A minibinder against the flagellar protein FlbD

We start with an 88-residue minibinder that lays one of its β-sheets against the flagellar protein FlbD from Actinomycetes.

Here is the starting design: GPNYVIDEIEFDGYTIIVKRFKDGVANAYLLDDNEIKDFVHIPASEGKSLLVAGEVVEVRMNFPDEVRILRIEAEEDGSLAVEVRPAQ

And here is the target, which may be a single domain of the protein: MILVTRLNGPAFALNPDLVERADCTPDTVITLVDGTKYVIAESVPEFIELVRTYRASLISAAQRMEPTPEPVFDDDPDSDSADVTNVVPLHRKER

Modelled complex:
Amino acid sequence: MILVTRLNGPAFALNPDLVERADCTPDTVITLVDGTKYVIAESVPEFIELVRTYRASLISAAQRMEPTPEPVFDDDPDSDSADVTNVVPLHRKER
Amino acid sequence: GPNYVIDEIEFDGYTIIVKRFKDGVANAYLLDDNEIKDFVHIPASEGKSLLVAGEVVEVRMNFPDEVRILRIEAEEDGSLAVEVRPAQ
Repeated sequence: MILVTRLNGPAFALNPDLVERADCTPDTVITLVDGTKYVIAESVPEFIELVRTYRASLISAAQRMEPTPEPVFDDDPDSDSADVTNVVPLHRKER
Repeated sequence: GPNYVIDEIEFDGYTIIVKRFKDGVANAYLLDDNEIKDFVHIPASEGKSLLVAGEVVEVRMNFPDEVRILRIEAEEDGSLAVEVRPAQ
């Protein structure tokens, strides 16, 4: 959903995936795939930028939701220092 | 500054918006919330536009239930008066 502005001021949410075309005549008229038409205060270039920014933000957010990277082995690679390897340092694992 | 002026009225649950551009052209929109039900381009002729106080334009607007006439008058204070009546 993107936020667009009515000619009389209040914003409304528009699903850009349902948009077929935007026309400037001279107002911006959005035509949905079902033929529904809206007039918005944003220019055609501003509308294109809103859609681009929205889609870029979805890609960015999806990358942050990727599965946790494979565990990094503890940087204590010491060979078997006795007993120390059997105790997991609590504070290191938490940070 | 904006290249246009907006005037609005409510009629029978619809919003009627008249948008006037600096070149004297105007658009009248019939909206149900924000959905366009109909709109009319109002051309400017030489020396006649809704930017000129005292000018009157009548346009036909296709409401969902019937066709109505919008009588749009430019007021001395720069606003528009919009009256709605049945076309018949």

The binder's fourth strand runs beside a target strand, where binder I36 makes a backbone hydrogen bond with target K37 and settles against target V29, Y38 and V39. Nearby, binder I6, I17 and Y29 gather around target L7. On one flank, binder K19, N27 and Y29 make polar contacts with target D27. On the other, a binder loop carrying D33 and N34 meets target R6.

Every structure and effect we discuss comes from comparing computer predictions of the interface, and none is measured. Each mutant is built on the best design so far and compared with it.

1. We begin with E35G, in the binder's fourth strand, where the glutamate lies against target T36 and Y38. Predicted affinity falls sharply, and the mutant cannot be placed on the target with confidence. Glycine removes the side chain and loosens the backbone, so it probably unsettles the strand right beside the hydrogen bond made by binder I36.

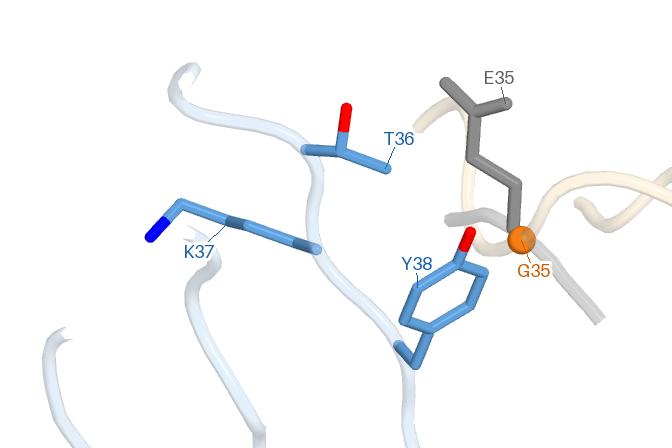
E35G laid onto the earlier pose, with the old side chain in gray, the new residue in orange, and target T36, K37 and Y38 in blue. Only one of the repeated predictions is pictured each time, with dashes for its possible hydrogen bonds; some don't hold up in repeat predictions, and the text doesn't count them.

2. Next comes I17E, in the second strand, replacing an isoleucine that touches target L7 and N8. Here predicted affinity falls, and we keep the starting design. No reliable pose emerges, but a likely reason is that a carboxylate is costly to pull out of water and gets little in return from a leucine.

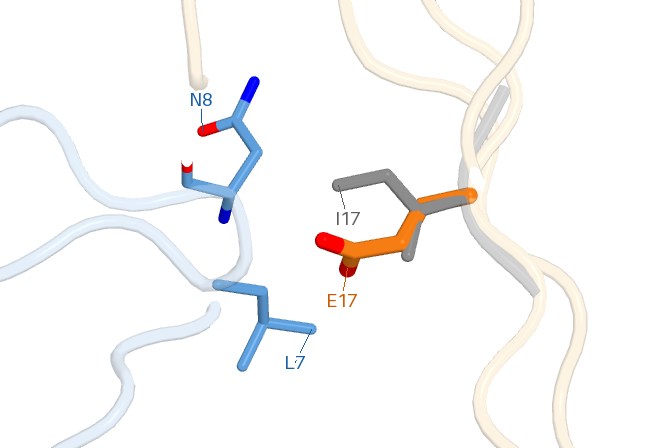
I17E overlaid on the earlier pose, beside target L7 and N8.

3. Now take two substitutions in the third strand, N27H and Y29K. Both original residues hydrogen-bond to target D27, and the tyrosine also rests against target L7 and V39. The result is a large fall in predicted affinity, with the binder's position left uncertain. Lysine might seem a natural partner for aspartate, but it would hardly replace a ring covering nonpolar side chains. The histidine may share the blame.

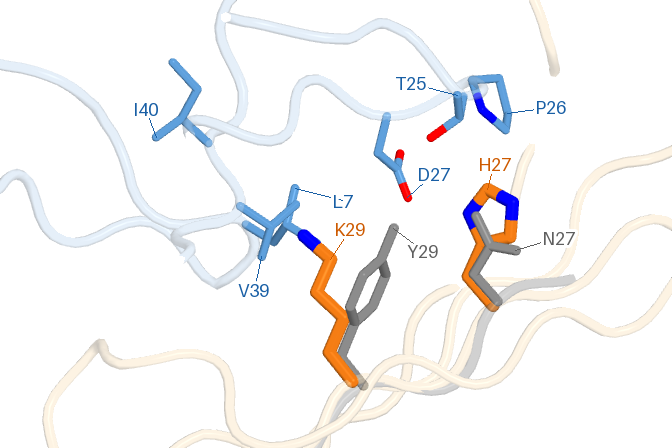
N27H and Y29K on the earlier pose, with target L7, T25, P26, D27, V39 and I40.

4. F39M changes a fourth-strand phenylalanine that has no consistent contact with the target. Predicted affinity rises, and this mutant becomes the best design so far. The methionine just grazes target T25 and V29, while binder N27 gains a hydrogen bond to the backbone of target T25. Perhaps a slimmer, more flexible side chain lets that target loop sit more snugly against the sheet.

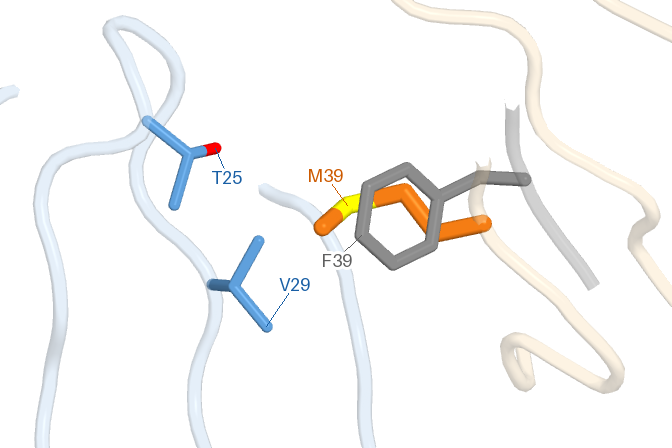
F39M with target T25 and V29.

5. With F39M in place, we try Y29Q and I36L. The tyrosine spans target L7, D27 and V39, and the isoleucine meets target V29 and the stretch from K37 to V39. Predicted affinity falls steeply, and there is no trustworthy pose to inspect. Glutamine gives up the aromatic surface, and leucine is less inclined to form a strand than isoleucine. Either could matter, and this pair does not separate them.

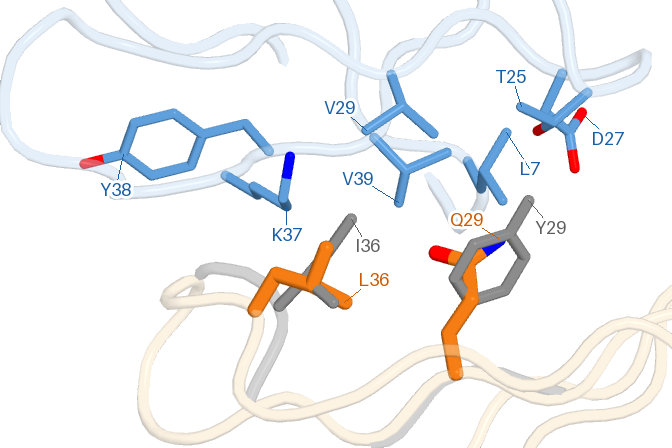
I36L and Y29Q superimposed on the earlier pose, among target L7, T25, D27, V29, K37, Y38 and V39.

6. V52K puts a lysine in a binder loop, where the valine makes no lasting contact with the target. Predicted affinity is essentially unchanged, so the substitution is not kept. The lysine finds no partner either, presumably because it lies too far from the interface.

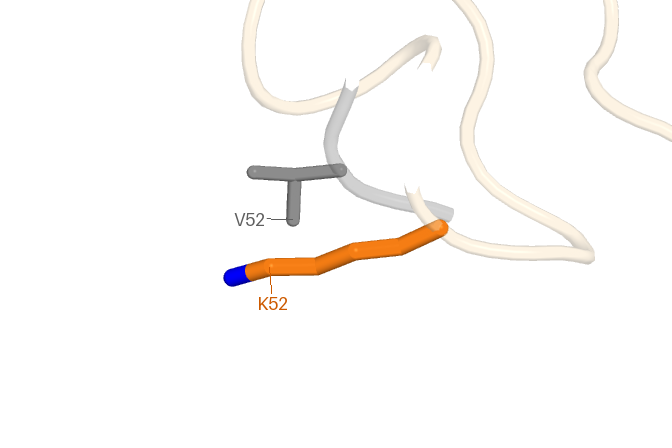
V52K, with no target residue near enough to draw.

7. This mutant combines Y29I, N34Q, E35Q and I36W. On the target, the tyrosine touches L7, D27 and V39; the asparagine R6, F12 and Y38; the glutamate T36 and Y38; and the isoleucine V29 and K37 through V39. We see predicted affinity fall a long way, with no dependable placement of the binder. Tryptophan may crowd the paired strands, and isoleucine cannot supply the tyrosine's hydrogen bond, but we cannot single out a cause.

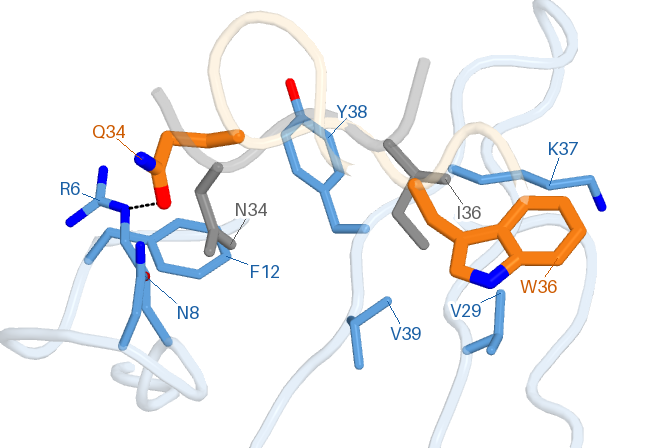
I36W and N34Q with target R6, N8, F12, V29, K37, Y38 and V39.

8. Moving to the binder's first helix, S49R replaces a serine that does not steadily touch the target. Predicted affinity holds about level, and the serine stays. Even the much longer arginine makes no regular contact, which probably explains the indifference.

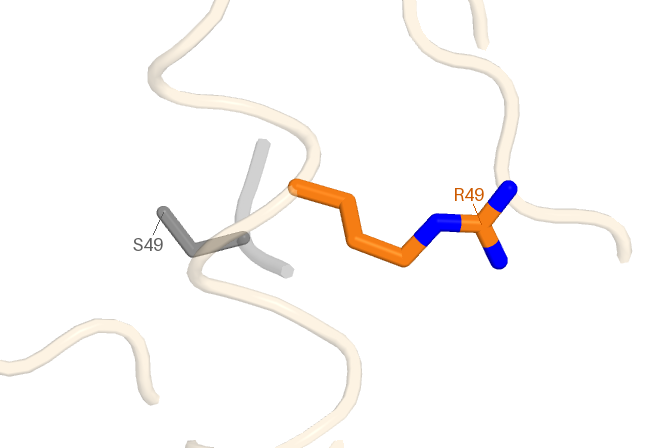
S49R, with the old binder laid onto the new pose and no target residue close enough to show.

9. Back in the fourth strand, I36K alone replaces the isoleucine that sits against target V29, K37, Y38 and V39. Predicted affinity falls heavily, and the pose becomes uncertain. This time the loss belongs to one position. The target's valines offer a nonpolar surface, where a charged amino group would likely be poorly accommodated.

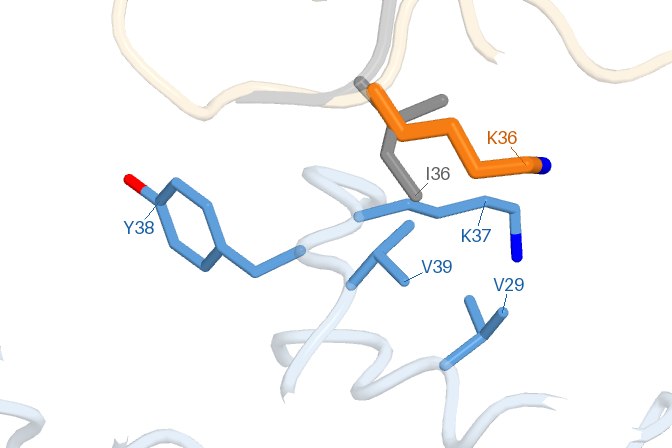
I36K with target V29, K37, Y38 and V39.

10. Next door, E35M exchanges the glutamate that leans on target T36 and Y38. There is no appreciable change in predicted affinity, and we retain the glutamate. Methionine still touches target T36, though it loses Y38. So the negative charge seems dispensable, and the trouble with glycine more likely came from flexibility or from having no side chain at all.

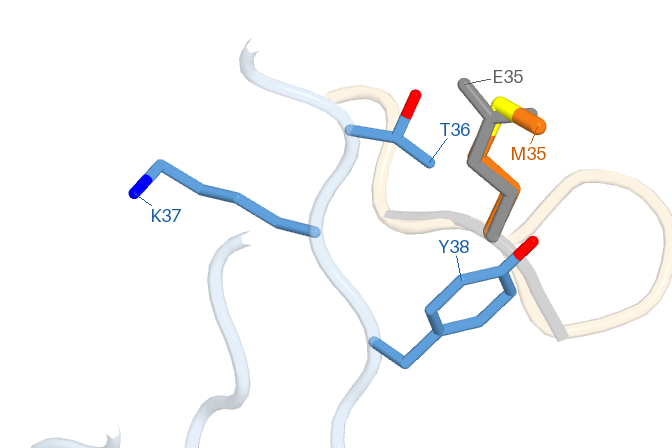
E35M beside target T36, K37 and Y38.

11. Consider K19Y, V25D, D33Y and N34Y together. Binder K19 forms a salt bridge with target D27, and binder D33 forms one with target R6. The asparagine nestles against target R6, F12 and Y38, while the valine has no stable contact. Predicted affinity falls sharply, leaving no convincing pose. Tyrosines cannot preserve those salt bridges and may overfill the loop, and the new aspartate could repel target D27. Any of these might contribute.

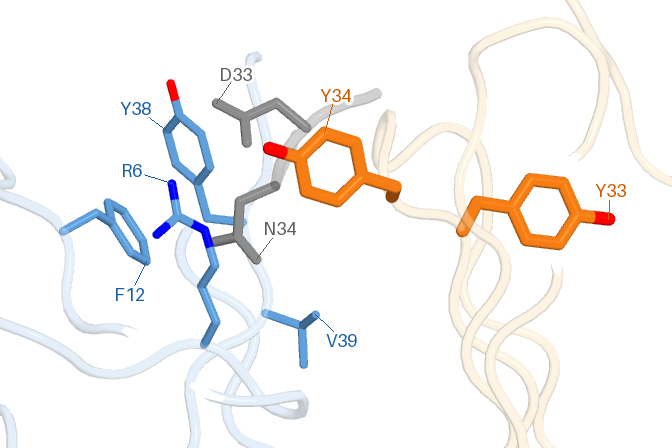
N34Y and D33Y laid over the earlier pose, with target R6, F12, Y38 and V39.

12. I36F puts an aromatic ring in place of the isoleucine facing target V29 and K37 through V39. Predicted affinity falls. Phenylalanine keeps those neighbors and the backbone hydrogen bond, but the binder shifts. Binder F21 leaves target P26, binder N27 loses its bond to the backbone of target T25, and binder D33 loses its salt bridge to target R6. The larger side chain apparently fits only at the expense of both flanks.

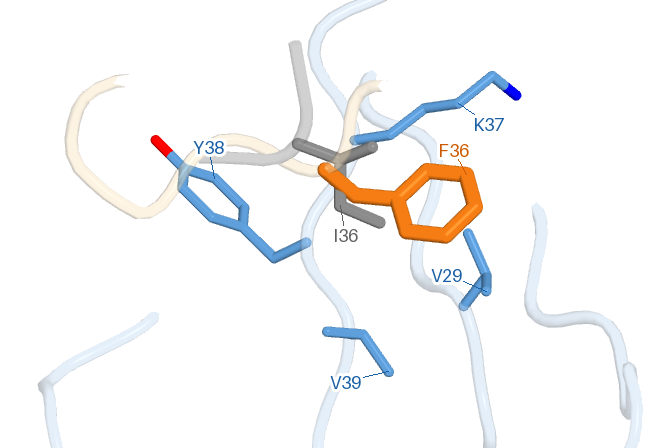
I36F against target V29, K37, Y38 and V39.

13. Now we have K19R, H41P, S49R and E76K. The lysine pairs with target D27, the histidine only brushes target T25, and the serine and glutamate have no regular target partners. Predicted affinity rises, and all four substitutions join F39M in the best design so far. Binder R19 keeps the salt bridge and also reaches target L7, while the other new residues make no persistent contact. Arginine's longer reach is a plausible explanation, and S49R alone did little earlier, but K19R is never tested by itself.

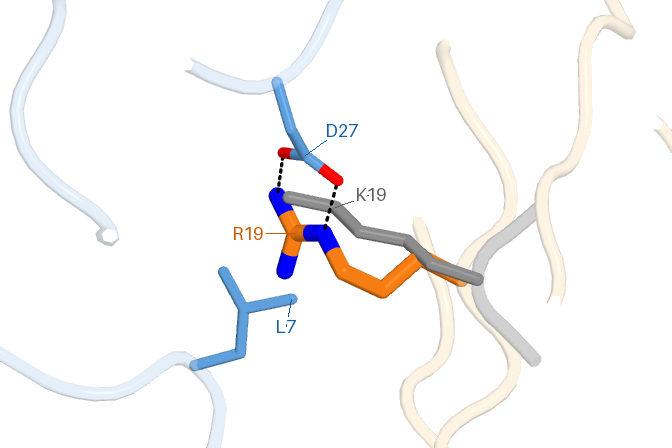
K19R with target L7 and D27.

14. On that background come L31R and E35R. The third-strand leucine touches target V39, and the glutamate lies along target T36 and Y38. The fall in predicted affinity is large, and the binder has no well-defined placement. An arginine at binder position 31 would bring charge to a nonpolar contact, near the like-charged target R6. That is a reasonable suspect, although the charge reversal at position 35 may also hurt.

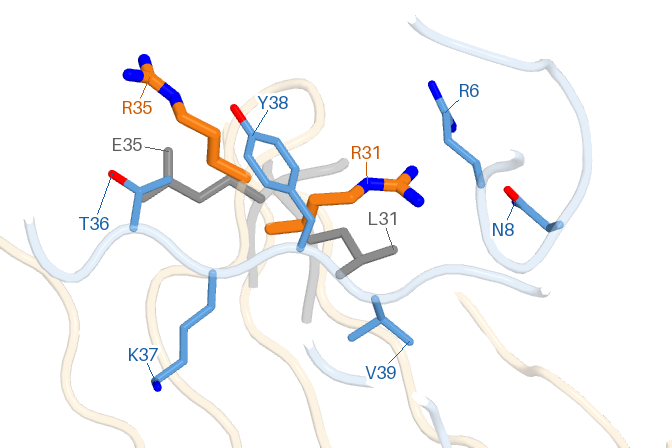
E35R and L31R among target R6, N8, T36, K37, Y38 and V39.

15. L31Y changes only that leucine beside target V39. Predicted affinity falls far below that of the best design so far. Without a credible pose we can only infer the reason, but the space may be too tight for a rigid ring with a polar tip.

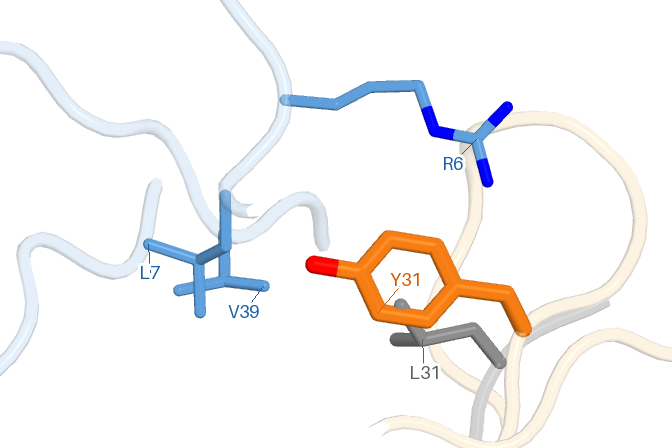
L31Y with target R6, L7 and V39.

16. D7R and K37L alter the binder's first and fourth strands, at positions with no sustained target contact. Predicted affinity rises, and we carry both forward. Neither new side chain engages the target steadily, but contacts change elsewhere. Binder V25 now meets target P26, binder I6 again touches target L7, and binder N27 recovers its hydrogen bond to target D27. Meanwhile binder L31 leaves target V39, and binder R19 loses its close packing with target L7 and D27 while keeping the salt bridge. The effect may be indirect, through the sheet or the overall charge; the contacts do not settle it.

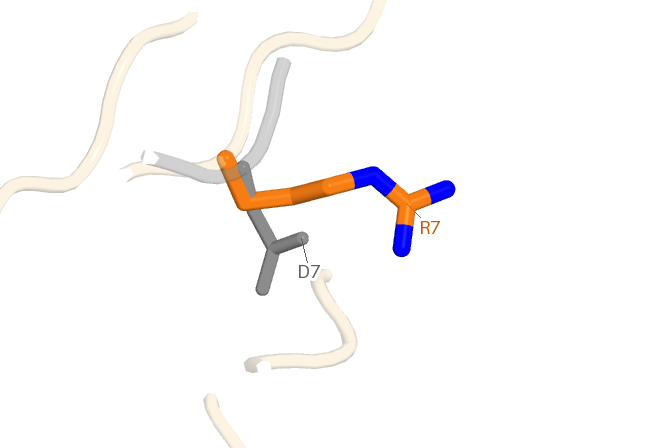
D7R, with no target residue within drawing range.

17. Here we pair I17V with I36E. Binder I17 at this point touches target L7, and binder I36 still lies against target V29 and K37 through V39. Predicted affinity falls steeply, and neither substitution is kept. The valine only skims target L7 and N8. The glutamate holds the backbone hydrogen bond and touches target K37 and V39, but loses V29 and Y38, and the salt bridge from binder D33 to target R6 disappears. Charge at position 36 is a likely culprit, as with I36K, though the shorter valine may add to the loss.

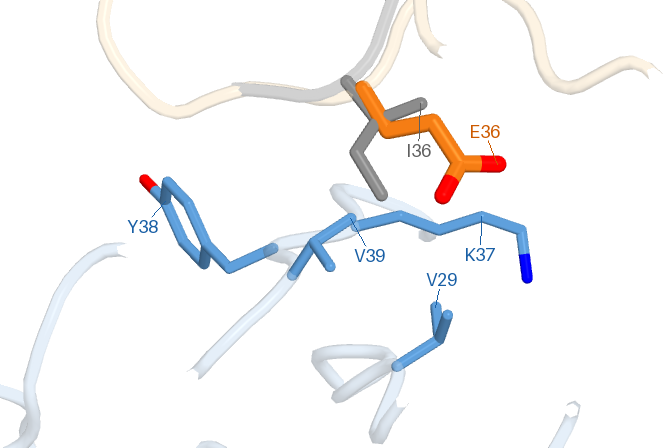
I36E with target V29, K37, Y38 and V39.

The best design overall is mutant 16, which carries D7R, K19R, K37L, F39M, H41P, S49R and E76K. Its predicted affinity is far above that of the starting design, and its interface is modelled with confidence.

Its sequence is: GPNYVIREIEFDGYTIIVRRFKDGVANAYLLDDNEILDMVPIPASEGKRLLVAGEVVEVRMNFPDEVRILRIEAEKDGSLAVEVRPAQ

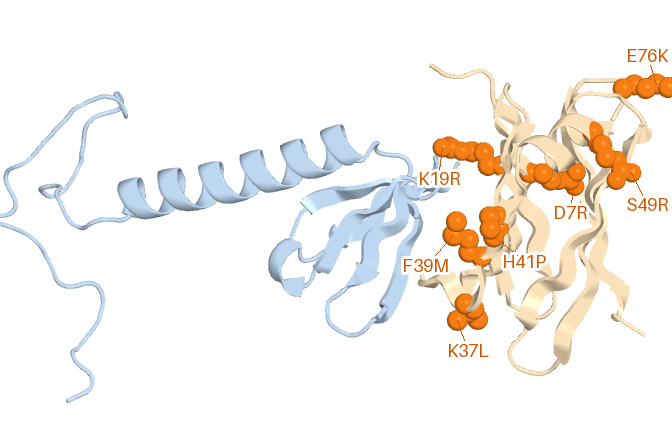
The whole final complex, with the target in pale blue, the binder in pale orange, and side chains that differ from the start as orange spheres.

So what does this target want from a binder? The predictions favor a strand that hydrogen-bonds to the backbone of target K37 and presents a compact nonpolar side chain, binder I36, to target V29, Y38 and V39. They favor nonpolar cover for target L7, supplied by binder I6, I17 and Y29. That tyrosine also hydrogen-bonds to target D27 and looks important, although it is only ever replaced alongside other residues.

Around this center, the favored design offers target D27 a positive charge at binder position 19 and a hydrogen bond from binder N27, while binder F21 and V25 cover target P26. On the other flank, binder D33 pairs with target R6, and binder N34 fits against target R6, F12 and Y38. Binder position 35 accepts glutamate or methionine, and position 39 does better with methionine than with phenylalanine.

On the binder, the predictions argue against charge or an aromatic ring at position 36, glutamate at 17, glycine at 35, and tyrosine or possibly arginine at 31. They favor keeping the central side chains as they are and making changes at the rim of the interface and beyond it.